A lone histidine stood out among the acidic and hydrophobic side chains of this site on a CopG family transcriptional regulator from Burkholderiaceae. The binder was a 124-residue nanobody (VHH), numbered here sequentially along its chain, not by an antibody scheme. No experiment stood behind these structures or binding outcomes; all were predictions.

Target sequence: MTKKSDDQVQAEINALTELLPHLPQRARQAVDAAIEVLRDDLSSDAIHEKFEEGTEEFEDALTAFLWRNGVAGSDALSAWYRELM

Starting nanobody: QLQLVESGGGLVQAGGSLRLSCTASGRLYLMGWFRQGPGKEREFVASIFWRLGITYYADSVKGRFTISRDNAKNTLYLQMNSLKSEDTAVYYCAKGYYFDFDTGRIDLSKKIVWGKGTRVTVSS

Modelled complex:
Amino acid sequence: MTKKSDDQVQAEINALTELLPHLPQRARQAVDAAIEVLRDDLSSDAIHEKFEEGTEEFEDALTAFLWRNGVAGSDALSAWYRELM
Amino acid sequence: QLQLVESGGGLVQAGGSLRLSCTASGRLYLMGWFRQGPGKEREFVASIFWRLGITYYADSVKGRFTISRDNAKNTLYLQMNSLKSEDTAVYYCAKGYYFDFDTGRIDLSKKIVWGKGTRVTVSS
Repeated sequence: MTKKSDDQVQAEINALTELLPHLPQRARQAVDAAIEVLRDDLSSDAIHEKFEEGTEEFEDALTAFLWRNGVAGSDALSAWYRELM
Repeated sequence: QLQLVESGGGLVQAGGSLRLSCTASGRLYLMGWFRQGPGKEREFVASIFWRLGITYYADSVKGRFTISRDNAKNTLYLQMNSLKSEDTAVYYCAKGYYFDFDTGRIDLSKKIVWGKGTRVTVSS
């Protein structure tokens, strides 16, 4: 498992931020959760403290966490983007 | 309260195949299989992130076992091929909540919901 570089993470945050004004509210909430995880480098424990287990928002946060930490690859992130749309 | 219900265990000859099922209720996000052999500690076999389909396997089963799920039936599967006598164990379905990225496993130090287990015996 290879953690993403700070440059890779910042590029993803920028891309997600550019999407925000064009998204419906549910997709916007998902992107906000992902950005928070990436920006603050939240741990698994922090995600469990900030997001309610069993919600879609929690799973969105977890997706960002898995990508950041090299557990999820580009294919998983692309699938996540498609579900937002 | 619904629980995790495993099925598909039994007696099989070495080199054979077996498919385990685990039917669950509610929303799922981190699911896995563990096993406990005679006189051994419970050990990780495989896990899947339900929504994204990302899988992870113990080295001892990699290439022989496949974890999968059917979202419509809320059912987790473990396809076990090329079975060996050391695969003999009680297999447990697990609903996990924390992922330990250092080990690639469901975090056993945190909350887990366990099934009752299904017995697999591999004979020579």

Each step mutated the reference, meaning the best design so far, which at first was the starting nanobody.

Following D102N, predicted binding to the target was essentially unaltered. Neither the binder's Asp102 nor the asparagine replacing it held a steady contact with the target, so the charge apparently mattered little. The mutation was not kept.

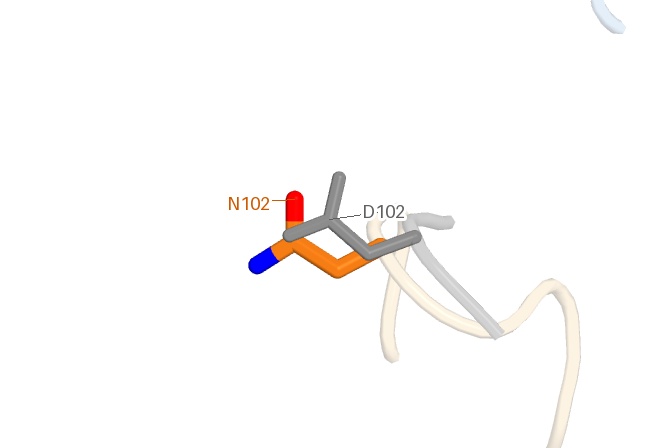
D102N, with no target residue near enough to draw; close-ups show the old side chain in gray, the new in orange and target residues in blue. Throughout, dashed lines are the polar contacts of just the one model drawn; only those that persist from model to model count as bonds in the text.

The prediction for F101D+L108E was affinity-reducing. The binder's Phe101 had rested against target Met1, Phe65 and Val71, whereas Leu108 had no lasting contact. The variant could not be placed reliably and was dropped. Putting a carboxylate on a hydrophobic patch was the likelier cause, though the mutations were not tested separately.

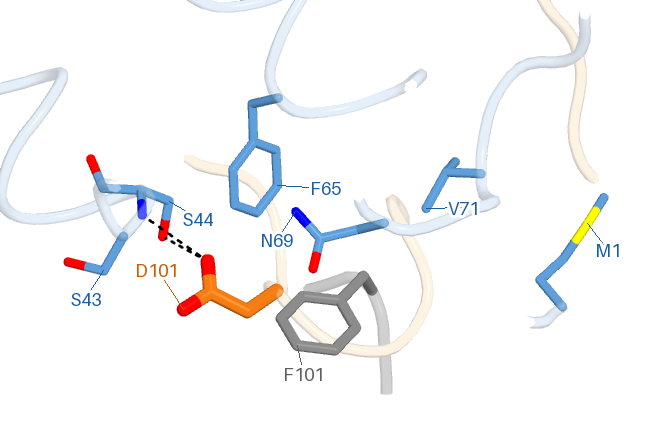
F101D beside target Met1, Phe65, Asn69 and Val71.

R27D+K110I in the binder weakened predicted binding. Its Arg27 had formed a salt bridge with target Glu59 and a hydrogen bond to the Gly54 backbone, while its Lys110 had paired with target Asp45. Removing two positive charges and adding a negative one plausibly suited this acidic surface poorly. No trustworthy pose emerged, and the reference stood.

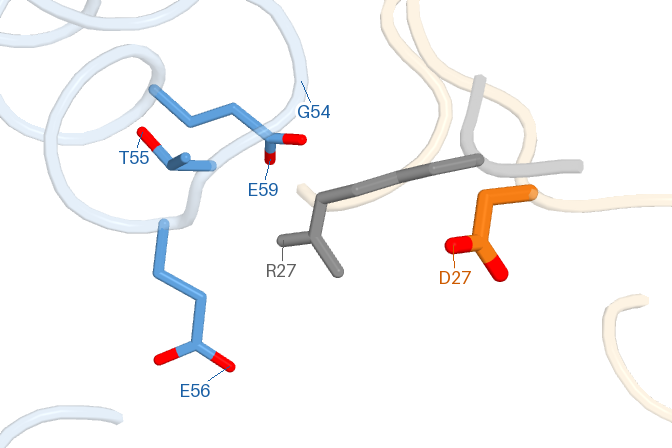
R27D beside target Gly54, Thr55, Glu56 and Glu59.

After F49N+L52N, modelled binding was reduced. The binder's Phe49 had lain against target Leu66, and its Leu52 against target Thr63. Small polar amides offer less nonpolar surface and are costly to strip of water, which may explain the loss. The variant's placement was uncertain, and both mutations were discarded.

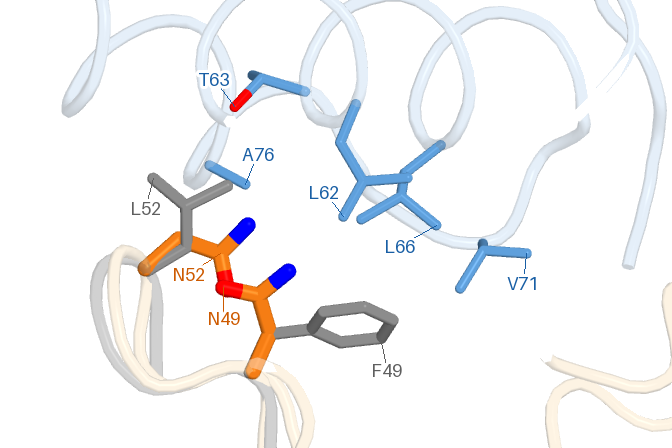
F49N+L52N with target Leu62, Thr63, Leu66, Val71 and Ala76.

For F99R, the computed effect was a drop in affinity. The binder's Phe99 had covered target Val71, a side chain with nothing to offer a charged guanidinium group. The arginine variant had no dependable pose and was set aside. Even on an acidic target, positive charge seemed to need a suitable local partner.

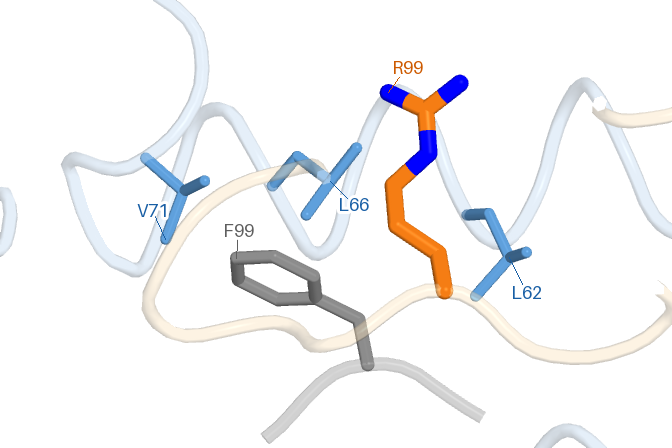
F99R near target Leu62, Leu66 and Val71.

Y29S+I54K strengthened predicted binding and became the reference. The binder's Tyr29 had leaned on target Phe58 and Glu59, whereas the smaller Ser29 hydrogen-bonded to Glu59. Its Lys54 kept the isoleucine's contact with target Ala72 but not with Ala76. The pose also shifted: binder Arg51 reached target Trp80, binder Leu52 reached target Trp67 and Ala72, and binder Arg27 lost its hold on target Gly54 and its salt bridge to Glu59. The gain may have come from this reseating, and neither mutation could be credited alone.

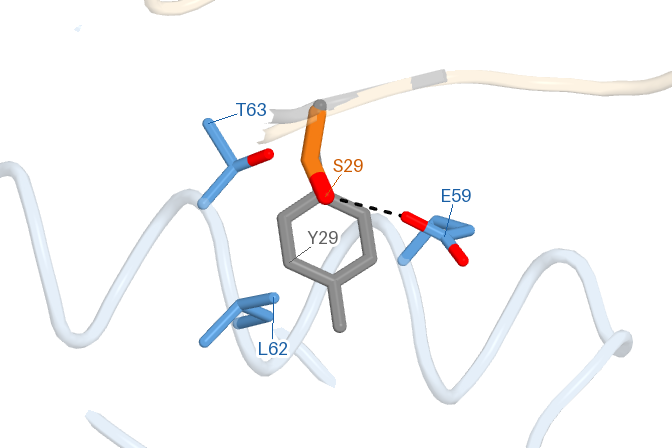
Y29S with target Glu59, Leu62 and Thr63.

Following R27H+Y97F, predicted binding was sharply reduced. In the shifted pose, binder Arg27 had formed salt bridges with target Glu56 and Asp60, which a mostly neutral histidine would struggle to replace. Binder Tyr97 had touched target Glu53 and Phe58 and hydrogen-bonded to His48 through its backbone, a bond that did not use the deleted hydroxyl. Without a reliable model of the rejected variant, the cause remained open.

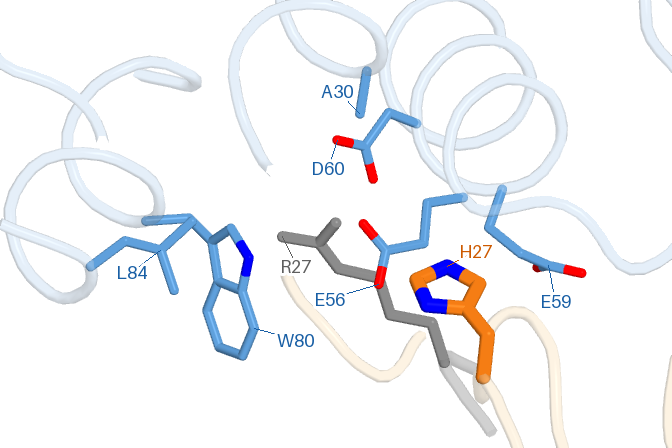
R27H among target Glu56, Glu59, Asp60 and Trp80.

The prediction for S29R was strongly affinity-reducing, so the serine stayed. Binder Ser29 had hydrogen-bonded to target Glu59. Arginine might seem a natural partner for glutamate, yet no convincing pose was found, perhaps because the reseated binder left too little room for so long a side chain.

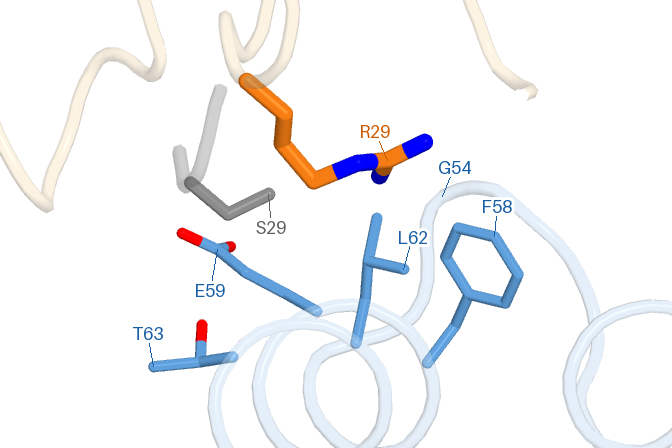
S29R near target Phe58, Glu59, Leu62 and Thr63.

Y98L in the binder weakened modelled binding and was not kept. Tyr98 had both pressed against and hydrogen-bonded to the site's histidine, target His48. Leucine has neither a flat ring nor a hydroxyl and probably matched the imidazole less well, although its own contacts could not be established.

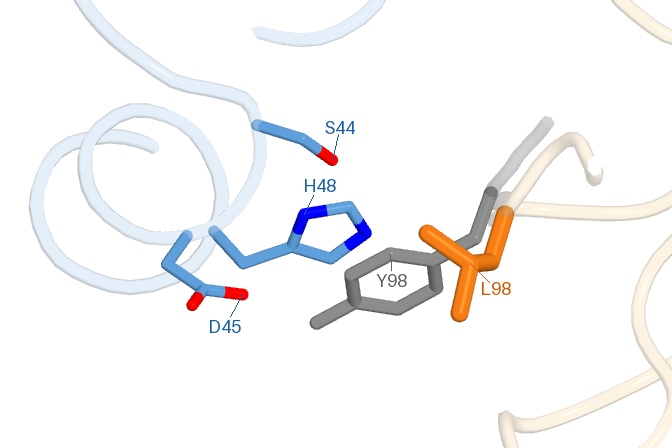
Y98L beside target Ser44, Asp45 and His48.

After R27L+K111E, predicted binding was about the same, and the reference was retained. Binder Leu27 lay against target Thr55, Glu56 and Glu59 without the arginine's salt bridges. Binder Lys111 had paired with target Glu53, and Glu111 now put a like charge beside it. The contacts did not explain why these changes cost so little.

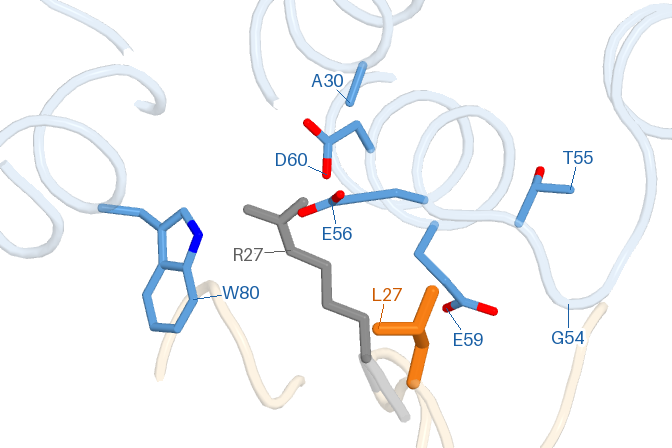
R27L among target Thr55, Glu56, Glu59 and Asp60.

For Y97R, the computed effect was lower affinity. Binder Tyr97 had sat against target Glu53 and Phe58. Arginine could in principle have kept the backbone bond to target His48 and paired with Glu53, so the loss suggested that the ring's fit mattered. The variant's pose was uncertain, and the tyrosine remained.

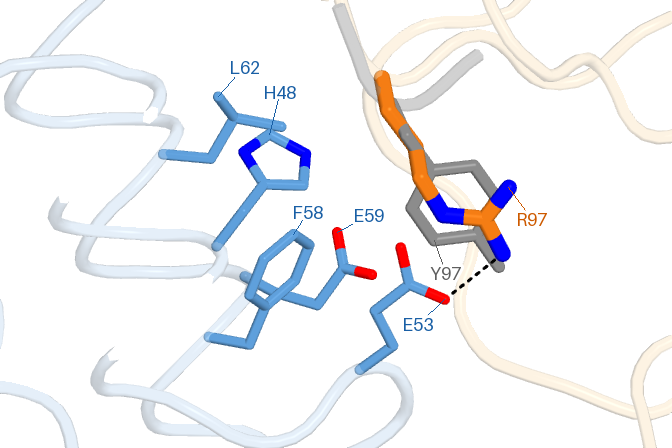
Y97R with target His48, Glu53 and Phe58.

R51Q strengthened predicted binding and was carried forward. Binder Arg51 had formed a salt bridge with target Asp60 and touched Trp80. Gln51 gave up the bridge but kept Trp80, and it both met and hydrogen-bonded to target Thr63. A shorter, neutral amide apparently fitted better here, perhaps because a salt bridge does not always repay the cost of desolvating its charges.

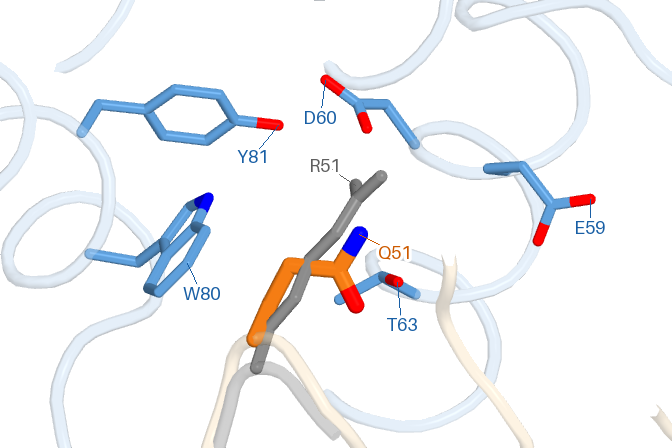
R51Q beside target Asp60, Thr63 and Trp80.

Following Y98S, modelled binding was reduced. Where binder Tyr98 had rested on target His48, serine only grazed Ser44 and His48, and the mutation was dropped. Taken with the leucine result, this step suggested that neither a hydroxyl nor hydrophobic bulk alone could stand in for tyrosine.

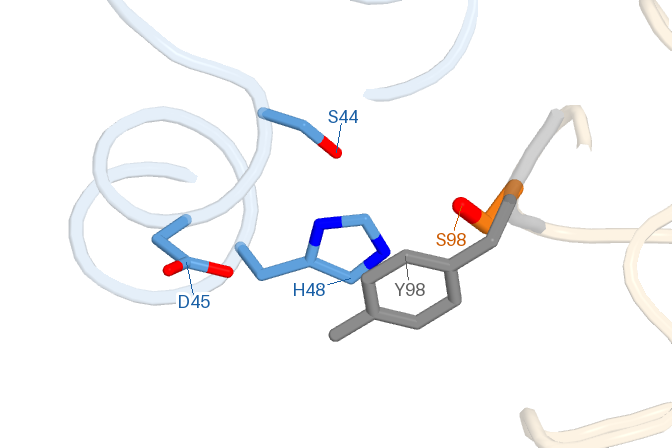
Y98S beside target Ser44, Asp45 and His48.

The prediction for F49Y+W50T was affinity-enhancing, and the pair entered the reference. Binder Trp50 had made no stable contact, but Thr50 settled against target Thr63, Leu66 and Ala72. Binder Tyr49 kept only target Val71, giving up the phenylalanine's contacts with Leu66 and Ala72. Elsewhere, binder Leu28, Leu30 and Leu52 gained contacts with target Glu59, Leu62 and Trp80, respectively. Removing a bulky indole may have let the surfaces close, though this step did not isolate either mutation.

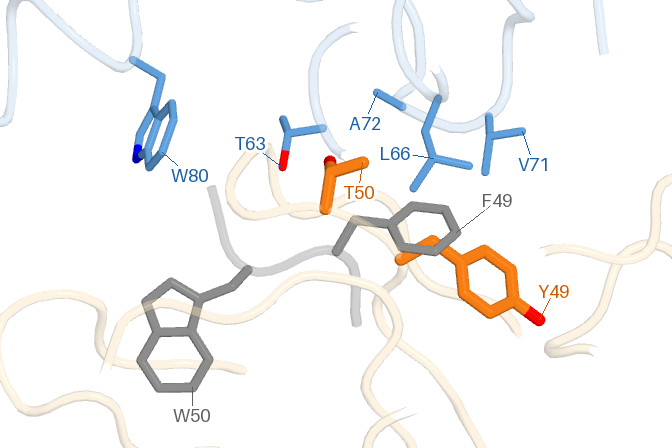
F49Y+W50T with target Thr63, Leu66, Val71, Ala72 and Trp80.

T50N+F99V in the binder weakened predicted binding and was rejected. Asn50 held none of the threonine's contacts, and Val99 kept target Leu66 and Val71 but fell short of Met1, which Phe99 had reached. Binder Leu52 also left target Trp80. New contacts from binder Tyr49 to target Ala72 and from binder Tyr98 to target Ser44 evidently did not compensate, and either mutation could have been responsible.

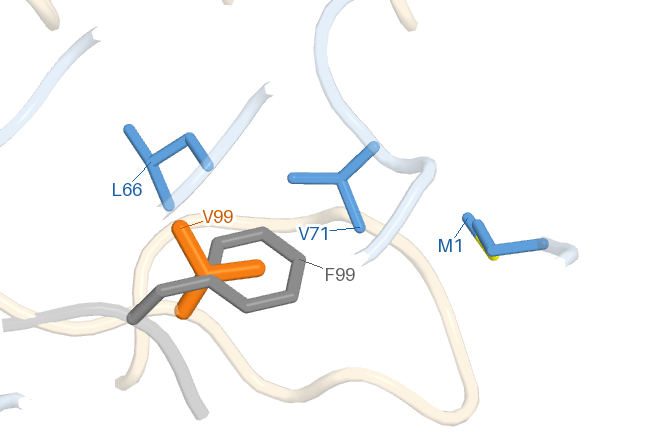
F99V near target Met1, Leu66 and Val71.

After K95R+K111E, computed binding was greatly reduced, and the reference stood. Binder Arg95 preserved the lysine's salt bridge to target Glu59, but the bridge from position 111 to target Glu53 vanished. Hydrogen bonds from binder Gln51 to target Thr63 and from binder Tyr56 to the target's Val71 backbone were also lost. Since K111E had been tolerated alongside R27L, the larger arginine may have disturbed the fit, but that earlier step had used a different reference.

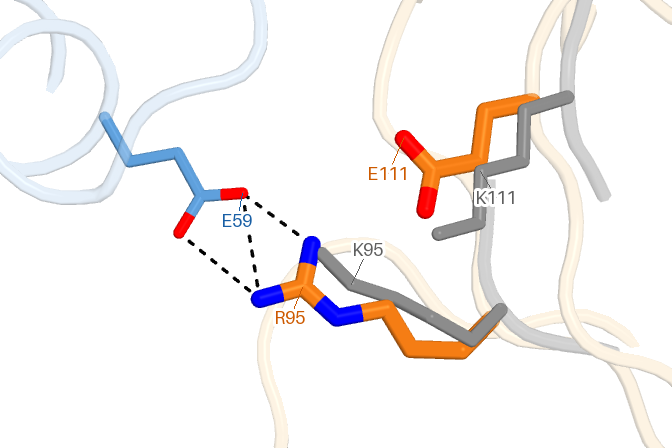
K95R+K111E with target Glu59.

For L52I+Y97W, the predicted effect was a large loss of affinity. Binder Leu52 had nestled among target Trp67, Ala72, Leu77 and Trp80; isoleucine, which branches nearer the backbone, reached only Ala72 and Trp80. Binder Trp97 retained the backbone bond to target His48 and the contacts with Glu53 and Phe58, but no longer lay against the histidine. Both changes of shape may have hurt, and neither was kept.

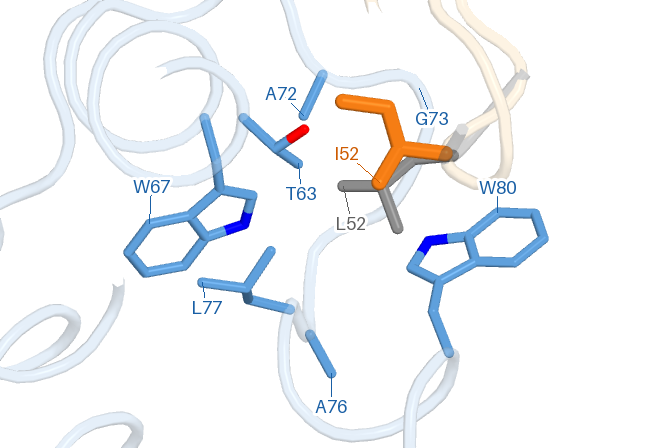
L52I among target Trp67, Ala72, Leu77 and Trp80.

F99G greatly weakened modelled binding and was discarded. Without a side chain, binder position 99 lost target Met1, Leu66 and Val71. Binder Tyr49 and Leu52 picked up target Leu66, but binder Leu28 and Leu30 lost their contacts. Together with the arginine and valine variants, this suggested that the patch needed a large hydrophobic side chain.

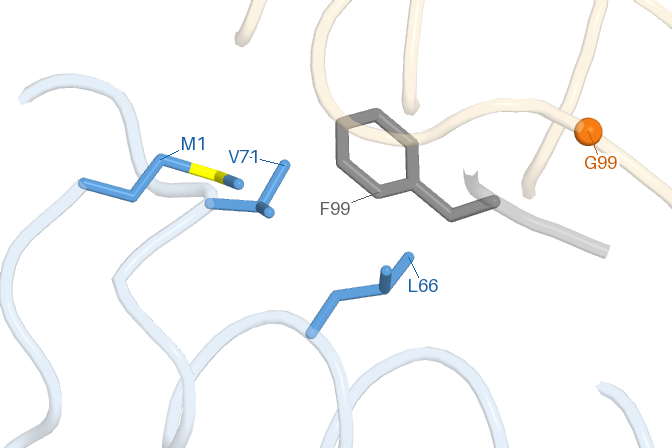
F99G near target Met1, Leu66 and Val71.

Following L30I+Y97W, predicted binding fell steeply, and the reference was unchanged. Binder Ile30 kept target Leu62 but lost Leu66, while binder Trp97 left target His48 and Glu53 to lie on Gly54 and Phe58. The hydrogen bonds from binder Ser29 to target Glu59 disappeared, and new polar contacts from binder Arg27 and Tyr49 apparently did not make up for the losses. Both variants containing Y97W had fared badly, which implicated the larger ring without isolating it.

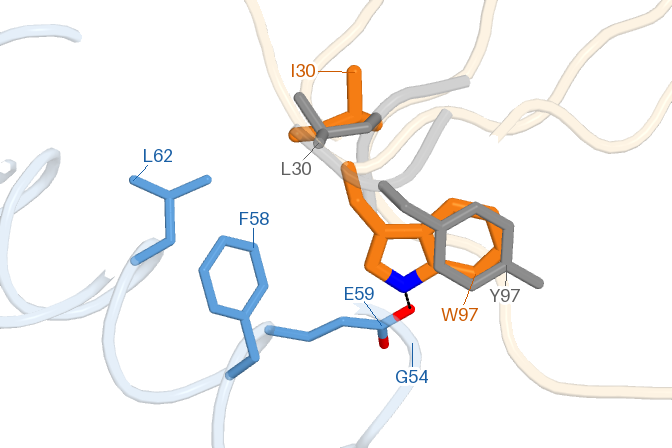
L30I+Y97W with target Gly54, Phe58, Glu59 and Leu62.

The best design overall carried Y29S+F49Y+W50T+R51Q+I54K. It was predicted to bind far better than the starting nanobody, and its interface was modelled with confidence.

Final nanobody: QLQLVESGGGLVQAGGSLRLSCTASGRLSLMGWFRQGPGKEREFVASIYTQLGKTYYADSVKGRFTISRDNAKNTLYLQMNSLKSEDTAVYYCAKGYYFDFDTGRIDLSKKIVWGKGTRVTVSS

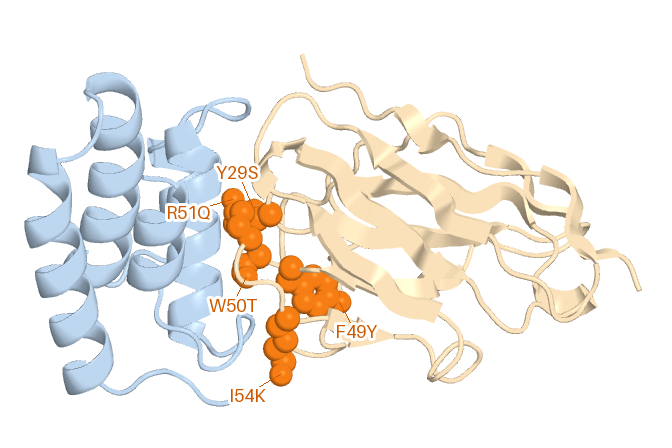
The whole final complex, with the target in pale blue, the binder in pale orange and the side chains that differ from the start as orange spheres.

The predictions favored a binder that covered the target's nonpolar patches with closely fitting side chains. These were large aromatics at binder positions 99 and 101 over target Met1, Phe65, Leu66 and Val71, leucine at 52 against target Trp67, Leu77 and Trp80, and leucine at 30 on target Leu62 and Leu66. Around target His48, tyrosines at binder positions 97 and 98 outperformed every variant that replaced them.

Along the target helix bearing Glu59 and Thr63, the favored design used compact, neutral polar residues, namely binder Ser29, Thr50 and Gln51. Its Tyr49 and Lys54 touched the target loop from Val71 to Gly73, though their separate worth was untested. Binder Arg27, Lys95 and Lys111 met the target's acidic residues, but the bridges at 27 and 111 appeared dispensable in one combination. The predictions argued against adding arginine merely because the target was acidic, placing charges on its hydrophobic patches, shrinking the aromatics at 98 and 99, and assuming that swaps such as leucine to isoleucine or tyrosine to tryptophan would preserve the fit.